Antibody replacements against a stress-response A/B barrel protein

The target is the stress-response A/B barrel domain-containing protein from Sulfoacidibacillus.

Target sequence: MVEHVVLIKWKADVSEAEKQHLLESLKALRDQIEGIQELRVGHNFSARSLGYDAGLVVTFADVESLSSYGPHPLHQKVAVRLNQAADLLALDFHPL

Starting antibody Fv, numbered sequentially along each chain: VH: EVQLVQSGPEVKKPGASIKVSCRASGYTFEYYGLTWVRQAPGQGLEWMGWIFGGSGVTNSAQKFQGRVTMTTDTSTSTAYMEVRSLRSDDTAVYYCARRSKANRNKPASDYWGQGTLVTVSS VL: DIVMTQSPLSLPVTLGQPASISCRSSRGLVHSNGNSSLNWFQQRPGQSPRRLIHNSSNRLSGVPDRFSGSGSRTDFTLKISRVEAEDVGVYYCMQSTEFPLTFGQGTKVEIK

Structure prediction before any mutation:
């Protein structure tokens, strides 16, 4: 099992509508990309976030599913726009 | 229906190369990875590597790095695996495989090519 | 690399009787409130392999319910509740937690 975590910090000129659209587009990937066990995305409500505004957590059953996710064309469509709209911090880990 | 059809058997001399093809049909090739596994006569399965159909991103076992090249051609939905500098211990059946993961409406399933026997002899 | 060790390597069985194959990993496979990334394959004589079990216990489509997988962390088991003649072949475990993917040595199941 692999956990893929992305923290999202919106750039200053991004509209609330664009933020919501991008988060909904990320959410929709769960049903579009094979190999995702779980996908959760949401807004941050913590004050101790170093300015990060939203988070994505994706759970993969195996390393092949994780490795397919990044280059998947449907993920890349969202990722291009997301990178233009936000600064991202990502990490992957195997649960202990 | 998903199918993986591999190129036919080959006999090679040591030092030569072999390029095995795996033609995919019945699915969107660019959305899935393909795995290469080999099996020497009378031996177990050995994982060689994995390639993503869309981007050609790969991962391979360290023993094969430097001698094995995996590629794809999305226009023909075909994966290729090339072994260079063949040795007699590269004699094996080479398989390609694609896994279908379970989703909300479909249980998991696997798809395997028929295998390609490569014989390396002097 | 994660080493997968199967036992036994040869398993003579009697039709209609249960059979059990063990697989041990050299490092703990990921386990979080469910399944480890452990797979079981069957290879009948002269055929391509097929996956029977994924995530340690989940059967693939078309796999008979007499096959079951269990275990966690480093110790895994494939069970056949009632061996049939068509179950002859070699069985492999494989971890898919990290690259490189690694197989066990195989367990040859044959009828006594």
């Amino acid at each position: 099992m692999v956990e893929h975590v992305v923290l999202i910090k919106w750039k200053a000129d991004v509209s609330e509508a664009e933020k919501q659209h991008l988060l909904e587009s990320l959410k929709a990937l769960r049903d579009q990309i094979e190999g995702i066990q779980e996908l959760r995305v949401g807004h941050n409500f913590s004050a101790r976030s170093l300015g990060y505004d939203a988070g994505l957590v994706v759970t993969f059953a195996d390393v092949e599913s994780l490795s397919s996710y990044g280059p998947h064309p449907l993920h890349q469509k969202v990722a291009v726009r997301l990178n233009q709209a936000a600064d991202l911090l990502a990490l992957d880990f195997h649960p202990l | 229906e998903v199918q993986l059809v591999q190129s036919g058997p080959e006999v090679k001399k040591p030092g030569a190369s072999i390029k095995v093809s795996c033609r995919a049909s019945g699915y969107t090739f660019e959305y899935y990875g393909l795995t290469w596994v080999r099996q020497a006569p009378g031996q177990g399965l050995e994982w060689m590597g994995w390639i993503f159909g869309g981007s050609g991103v790969t991962n391979s076992a360290q023993k094969f790095q430097g001698r094995v090249t995996m590629t794809t051609d999305t226009s023909t939905s075909t994966a290729y695996m090339e072994v260079r500098s063949l040795r007699s211990d590269d004699t094996a059946v080479y398989y390609c495989a694609r896994r279908s993961k379970a989703n909300r409406n479909k249980p998991a399933s696997d798809y395997w090519g028929q295998g390609t026997l490569v014989t390396v002899s002097s | 690399d994660i080493v997968m060790t199967q036992s036994p390597l040869s398993l003579p069985v009697t039709l209609g009787q249960p059979a059990s194959i063990s697989c041990r990993s050299s490092r703990g496979l990921v386990h979080s409130n469910g399944n480890s990334s452990l797979n079981w394959f069957q290879q009948r004589p002269g055929q391509s392999p097929r996956r029977l079990i994924h995530n340690s216990s989940n059967r693939l489509s078309g796999v008979p319910d007499r096959f079951s997988g269990s275990g966690s962390r480093t110790d895994f088991t494939l069970k056949i509740s009632r061996v049939e003649a068509e179950d002859v072949g070699v069985y492999y475990c494989m971890q898919s937690t990290e690259f490189p993917l690694t197989f066990g040595q195989g367990t040859k199941v044959e009828i006594k």

All structures and outcomes here are computed, and nothing is measured in a lab.

Variant 1. Heavy K101L is predicted to bind better. In CDR-H3, the lysine makes a backbone hydrogen bond to target E34 and rests against G35. The leucine lies against target E34, G35 and S65, which suggests that nonpolar bulk suits this spot better than a flexible, charged side chain, despite the acid nearby. The replacement is kept.

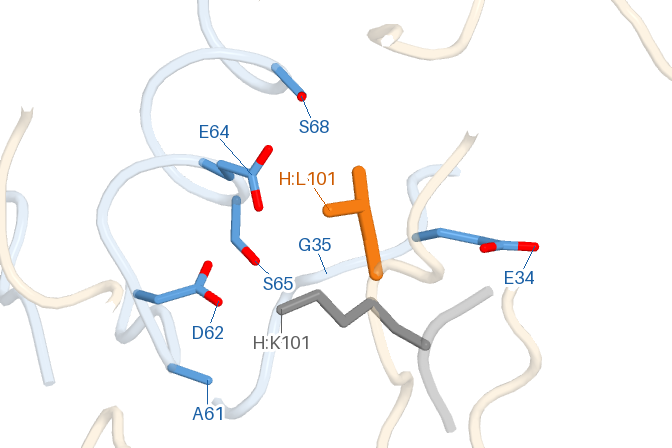
Heavy K101L near target E34, G35 and S65, with the old side chain gray, the new one orange and the target's residues blue. These views use one predicted model apiece and draw its polar contacts as dashes; the discussion ignores those that don't recur across predictions.

Variant 2. Light T97N leaves the prediction about level. In CDR-L3, the threonine sits against target H94, whereas the more polar asparagine only grazes M1, V63 and H94. The looser contact has no evident cost or benefit, and the threonine stays.

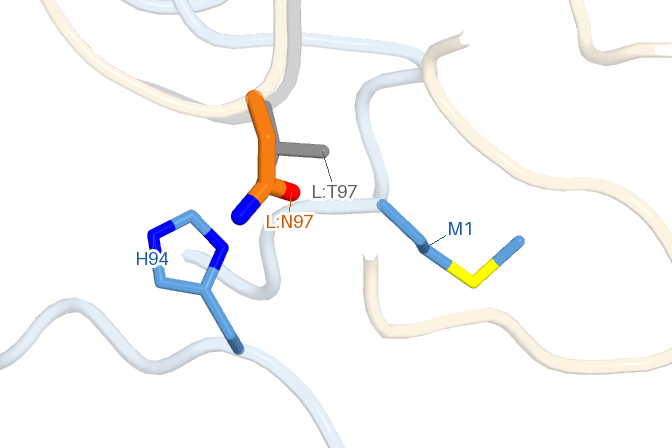
Light T97N beside target M1 and H94.

Variant 3. Heavy L101K with light L101F is a predicted loss. The restored lysine forms a salt bridge with target E64, but that acid loses its salt bridge to heavy R99 and its hydrogen bond to heavy T35. In CDR-L3, the phenylalanine contacts target V63 where the leucine met E64. Disturbing the partners of E64 may outweigh the new ion pair. Neither replacement is kept.

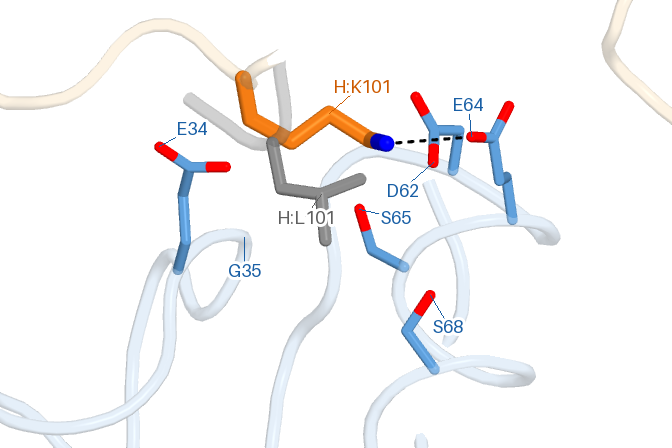
Heavy L101K among target E34, G35, E64 and S65.

Variant 4. Heavy R99Y with light F99I is strongly disfavored by the calculation. In the best design so far, heavy R99 forms a salt bridge with target E64, and light F99 covers target V63, E64 and S67. The variant cannot be placed reliably on the target, so its contacts are unknown. Removing a positive charge and a broad ring from the same patch is a plausible cause, and the pair is dropped.

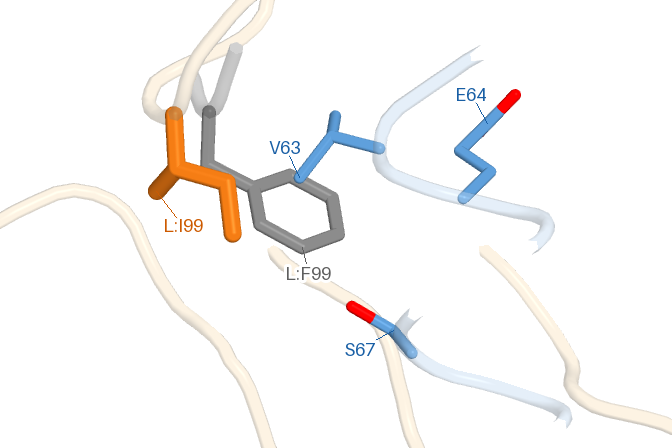
Light F99I, shown with target V63, E64 and S67.

Variant 5. Heavy A102P/N103S with light F99W gives a predicted gain. In CDR-H3, the alanine only brushes target G35 and I36, while the proline meets A61 and makes a backbone hydrogen bond to Q37. The serine preserves the asparagine's bond to the target G35 backbone. The tryptophan retains the phenylalanine's contacts and adds a hydrogen bond to target S67. A stiffer loop and the indole's donor group could each help, but their shares cannot be separated. All three carry forward.

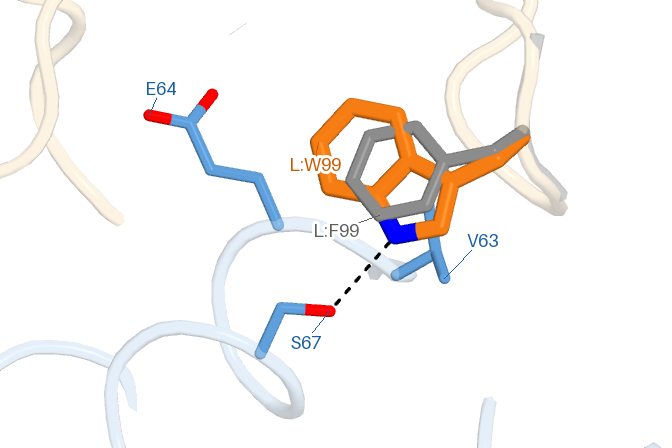
Light F99W against target V63, E64 and S67.

Variant 6. Heavy Y32D/N105D is predicted to bind worse. The CDR-H1 tyrosine touches and hydrogen-bonds to target E34, whereas aspartate puts a negative charge beside that acid. Heavy W50 also loses its hold on target E64. Heavy position 105 makes no lasting contact in either form, so repulsion at position 32 is the likelier explanation. Both replacements are discarded.

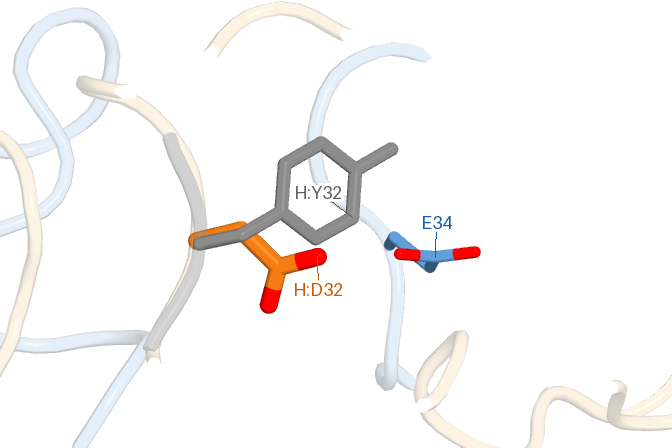
Heavy Y32D next to target E34.

Variant 7. Light E98S makes little predicted difference. This CDR-L3 glutamate just reaches target V63, and the serine only skims V63 and H94, as fits a position on the rim of the interface. Light T97 gains a backbone hydrogen bond to target H94, while heavy S100 loses its bond to target E34. The glutamate remains.

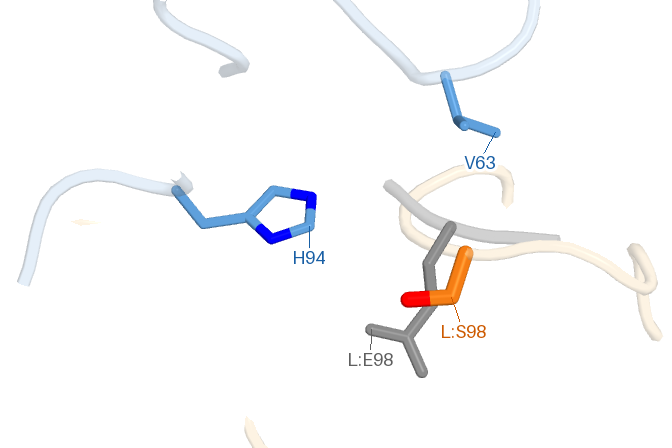
Light E98S near target V63 and H94.

Variant 8. Heavy Y31N/G33P/P102I is disfavored by the calculation. The CDR-H1 tyrosine spans target H72, P73 and L74, but the smaller asparagine reaches only H72. The isoleucine still meets target A61, though without the old proline's backbone bond to Q37. The new heavy P33 touches target S68, while heavy W50 loses target E64 and heavy R99 its bridge to target D62. Any of these losses might matter, and nothing is kept.

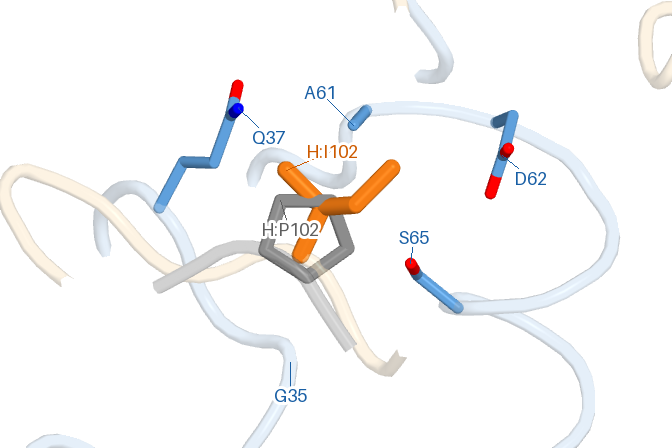
Heavy P102I with target G35, Q37 and A61.

Variant 9. Heavy F52Y with light W99F brings a large predicted loss. In CDR-H2, tyrosine contacts target S68, P71 and H72 just as phenylalanine does. The smaller ring at light position 99 keeps its neighbors but gives up the hydrogen bond to target S67. Burying the tyrosine hydroxyl may also carry a cost, though the contacts do not explain so large a drop. The pair is set aside.

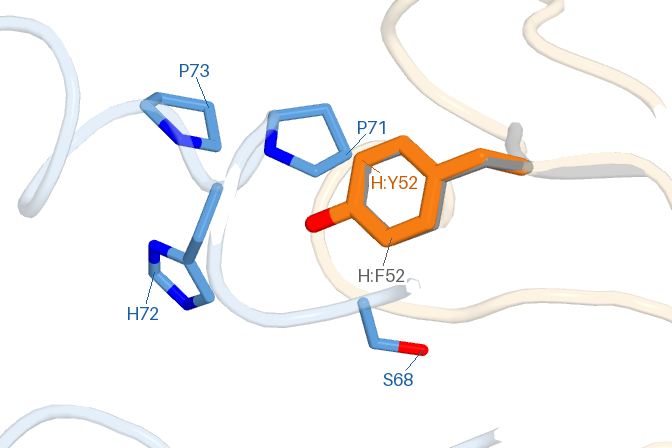
Heavy F52Y beside target S68, P71, H72 and P73.

Variant 10. Heavy Y31H/W50R/R104N is predicted to bind far worse. The CDR-H2 tryptophan lies across target E64, S67 and S68 and hydrogen-bonds to E64, whereas arginine offers only a bond to S68. The histidine loses the tyrosine's contact with target L74. The asparagine removes a like charge near target R30 and bonds to the Q37 backbone, but heavy P102 and S103 lose their hydrogen bonds. Losing the broad indole surface is a likely contributor, and none of these is retained.

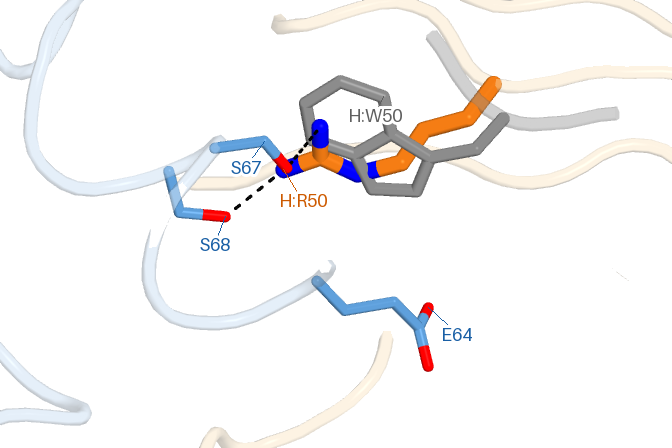
Heavy W50R facing target E64, S67 and S68.

Variant 11. Heavy R99G with light L101V comes out as a predicted loss. The arginine forms salt bridges with target D62 and E64, which glycine cannot replace. Light position 101 makes only marginal contact before and after. New salt bridges, from heavy R104 to target D31 and from heavy K106 to target E34, apparently fail to compensate. The best design so far is unchanged.

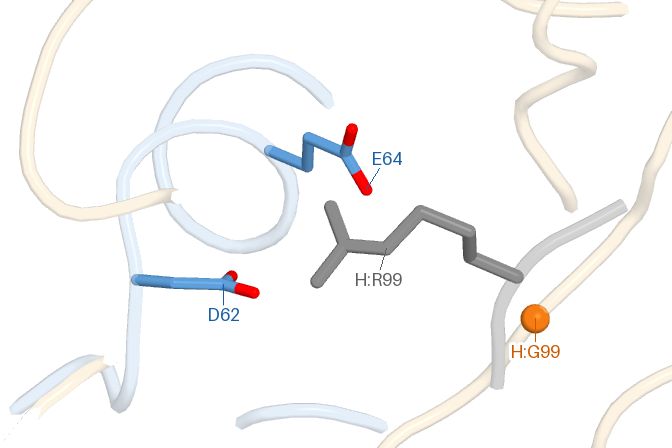
Heavy R99G near target D62 and E64.

Variant 12. Light V30S/S32V is favored by the calculation. Beforehand, these CDR-L1 positions contribute only a glancing contact from light V30 to target M1. Now the serine at 30 hydrogen-bonds to the target M1 backbone and touches H94, while the valine at 32 rests on M1. Exchanging the polar and nonpolar side chains seems to fit the target's neighboring chain ends better. Both are adopted.

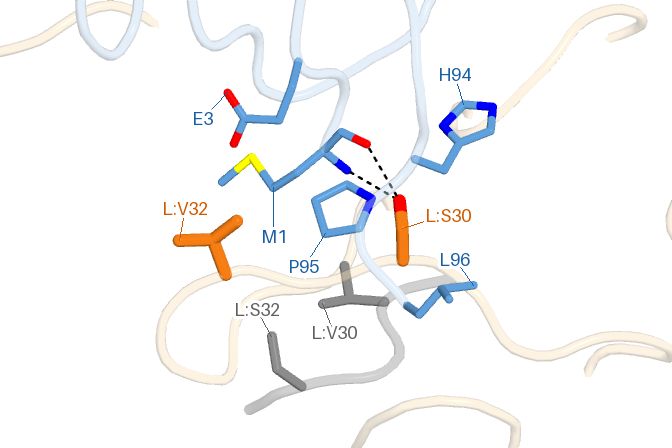
Light V30S/S32V with target M1, H94 and P95.

Variant 13. Heavy L101F is about neutral in the calculation. Like the leucine, the ring contacts target E34 and E64, and it also reaches G35 and S65. However, the backbone bond to E34 disappears, along with the hydrogen bonds of heavy P102 and S103. Extra surface may be offset by a poorer fit of the loop, and the leucine stays.

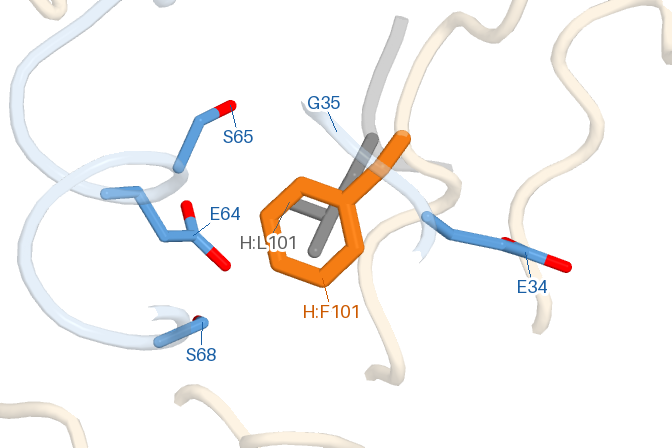
Heavy L101F among target E34, G35, E64 and S65.

Variant 14. With heavy L101K/S103T, the design is predicted to bind worse. The lysine touches target E34 and G35 but lacks the leucine's backbone bond to E34 and its contact with E64. The threonine loses the serine's bond to the target G35 backbone, and heavy P102 lets go of target Q37 and A61. This agrees with the earlier preference for leucine, although the branched threonine may share the blame. Both are dropped.

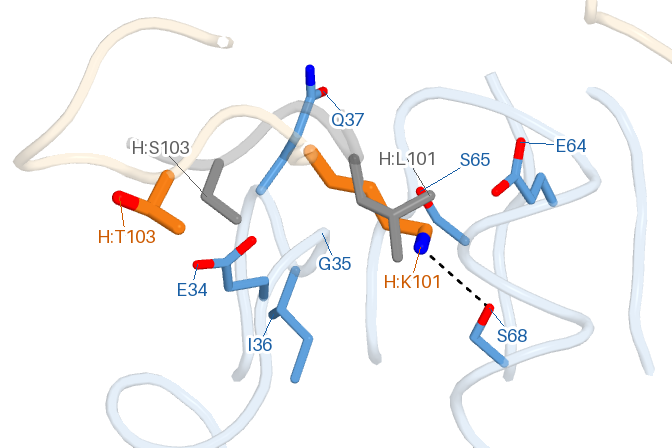
Heavy L101K/S103T near target E34, G35, Q37 and E64.

Variant 15. Heavy Y32H with light T97N yields a predicted gain. The histidine preserves the tyrosine's contact and hydrogen bond with target E34, and heavy R98 gains a salt bridge to that acid, perhaps because the smaller ring leaves room. The asparagine trades the threonine's packing against target H94 for a backbone hydrogen bond, while light S30 loses its bond to target M1. Light T97N alone is neutral in variant 2, but the background differs here, so the credit remains uncertain. Both are kept.

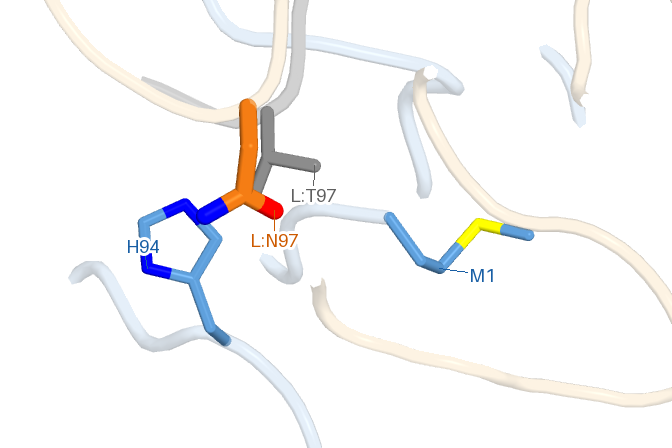
Light T97N with target M1 and H94.

Variant 15 is the best design overall. It carries heavy Y32H/K101L/A102P/N103S and light V30S/S32V/T97N/F99W, has a confidently modelled interface, and is predicted to bind far better than the start.

Final sequence: VH: EVQLVQSGPEVKKPGASIKVSCRASGYTFEYHGLTWVRQAPGQGLEWMGWIFGGSGVTNSAQKFQGRVTMTTDTSTSTAYMEVRSLRSDDTAVYYCARRSLPSRNKPASDYWGQGTLVTVSS VL: DIVMTQSPLSLPVTLGQPASISCRSSRGLSHVNGNSSLNWFQQRPGQSPRRLIHNSSNRLSGVPDRFSGSGSRTDFTLKISRVEAEDVGVYYCMQSNEWPLTFGQGTKVEIK

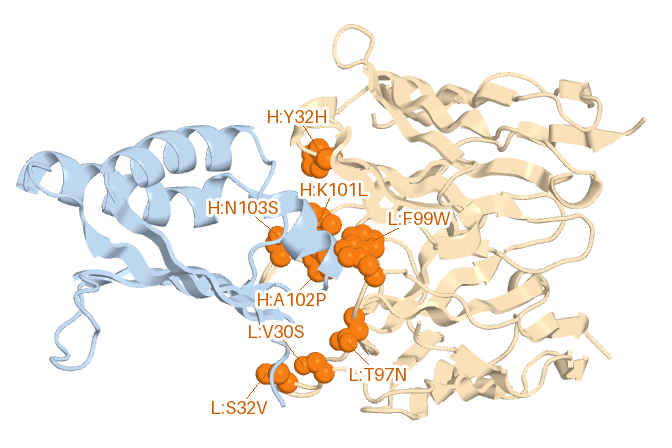
The whole final complex, with the target pale blue, the binder pale orange and side chains that differ from the start as orange spheres.

The predictions favor a binder that meets the target's acids with positive charges and hydrogen bond donors. Heavy R99 pairs with target D62 and E64, heavy W50 bonds to target E64, heavy H32 and R98 engage target E34, and heavy R104 pairs with target E38. Aromatic rings at heavy 31, 50 and 52 and light 99 cover the target surface from V63 to L74, with tryptophans supplying both breadth and hydrogen bonds.

At heavy 101, the calculation prefers leucine or phenylalanine to lysine. Proline and serine at heavy 102 and 103, and serine and valine at light 30 and 32, belong to favored combinations, though none is tested alone. Light 97 and 98 tolerate the polar replacements tried.

The predictions argue against placing an acid at heavy 32, removing the arginine at heavy 99, shrinking or removing the rings at heavy 31, heavy 50 and light 99, or adding a hydroxyl at heavy 52. Each of these cautions is inferred from variants with several replacements.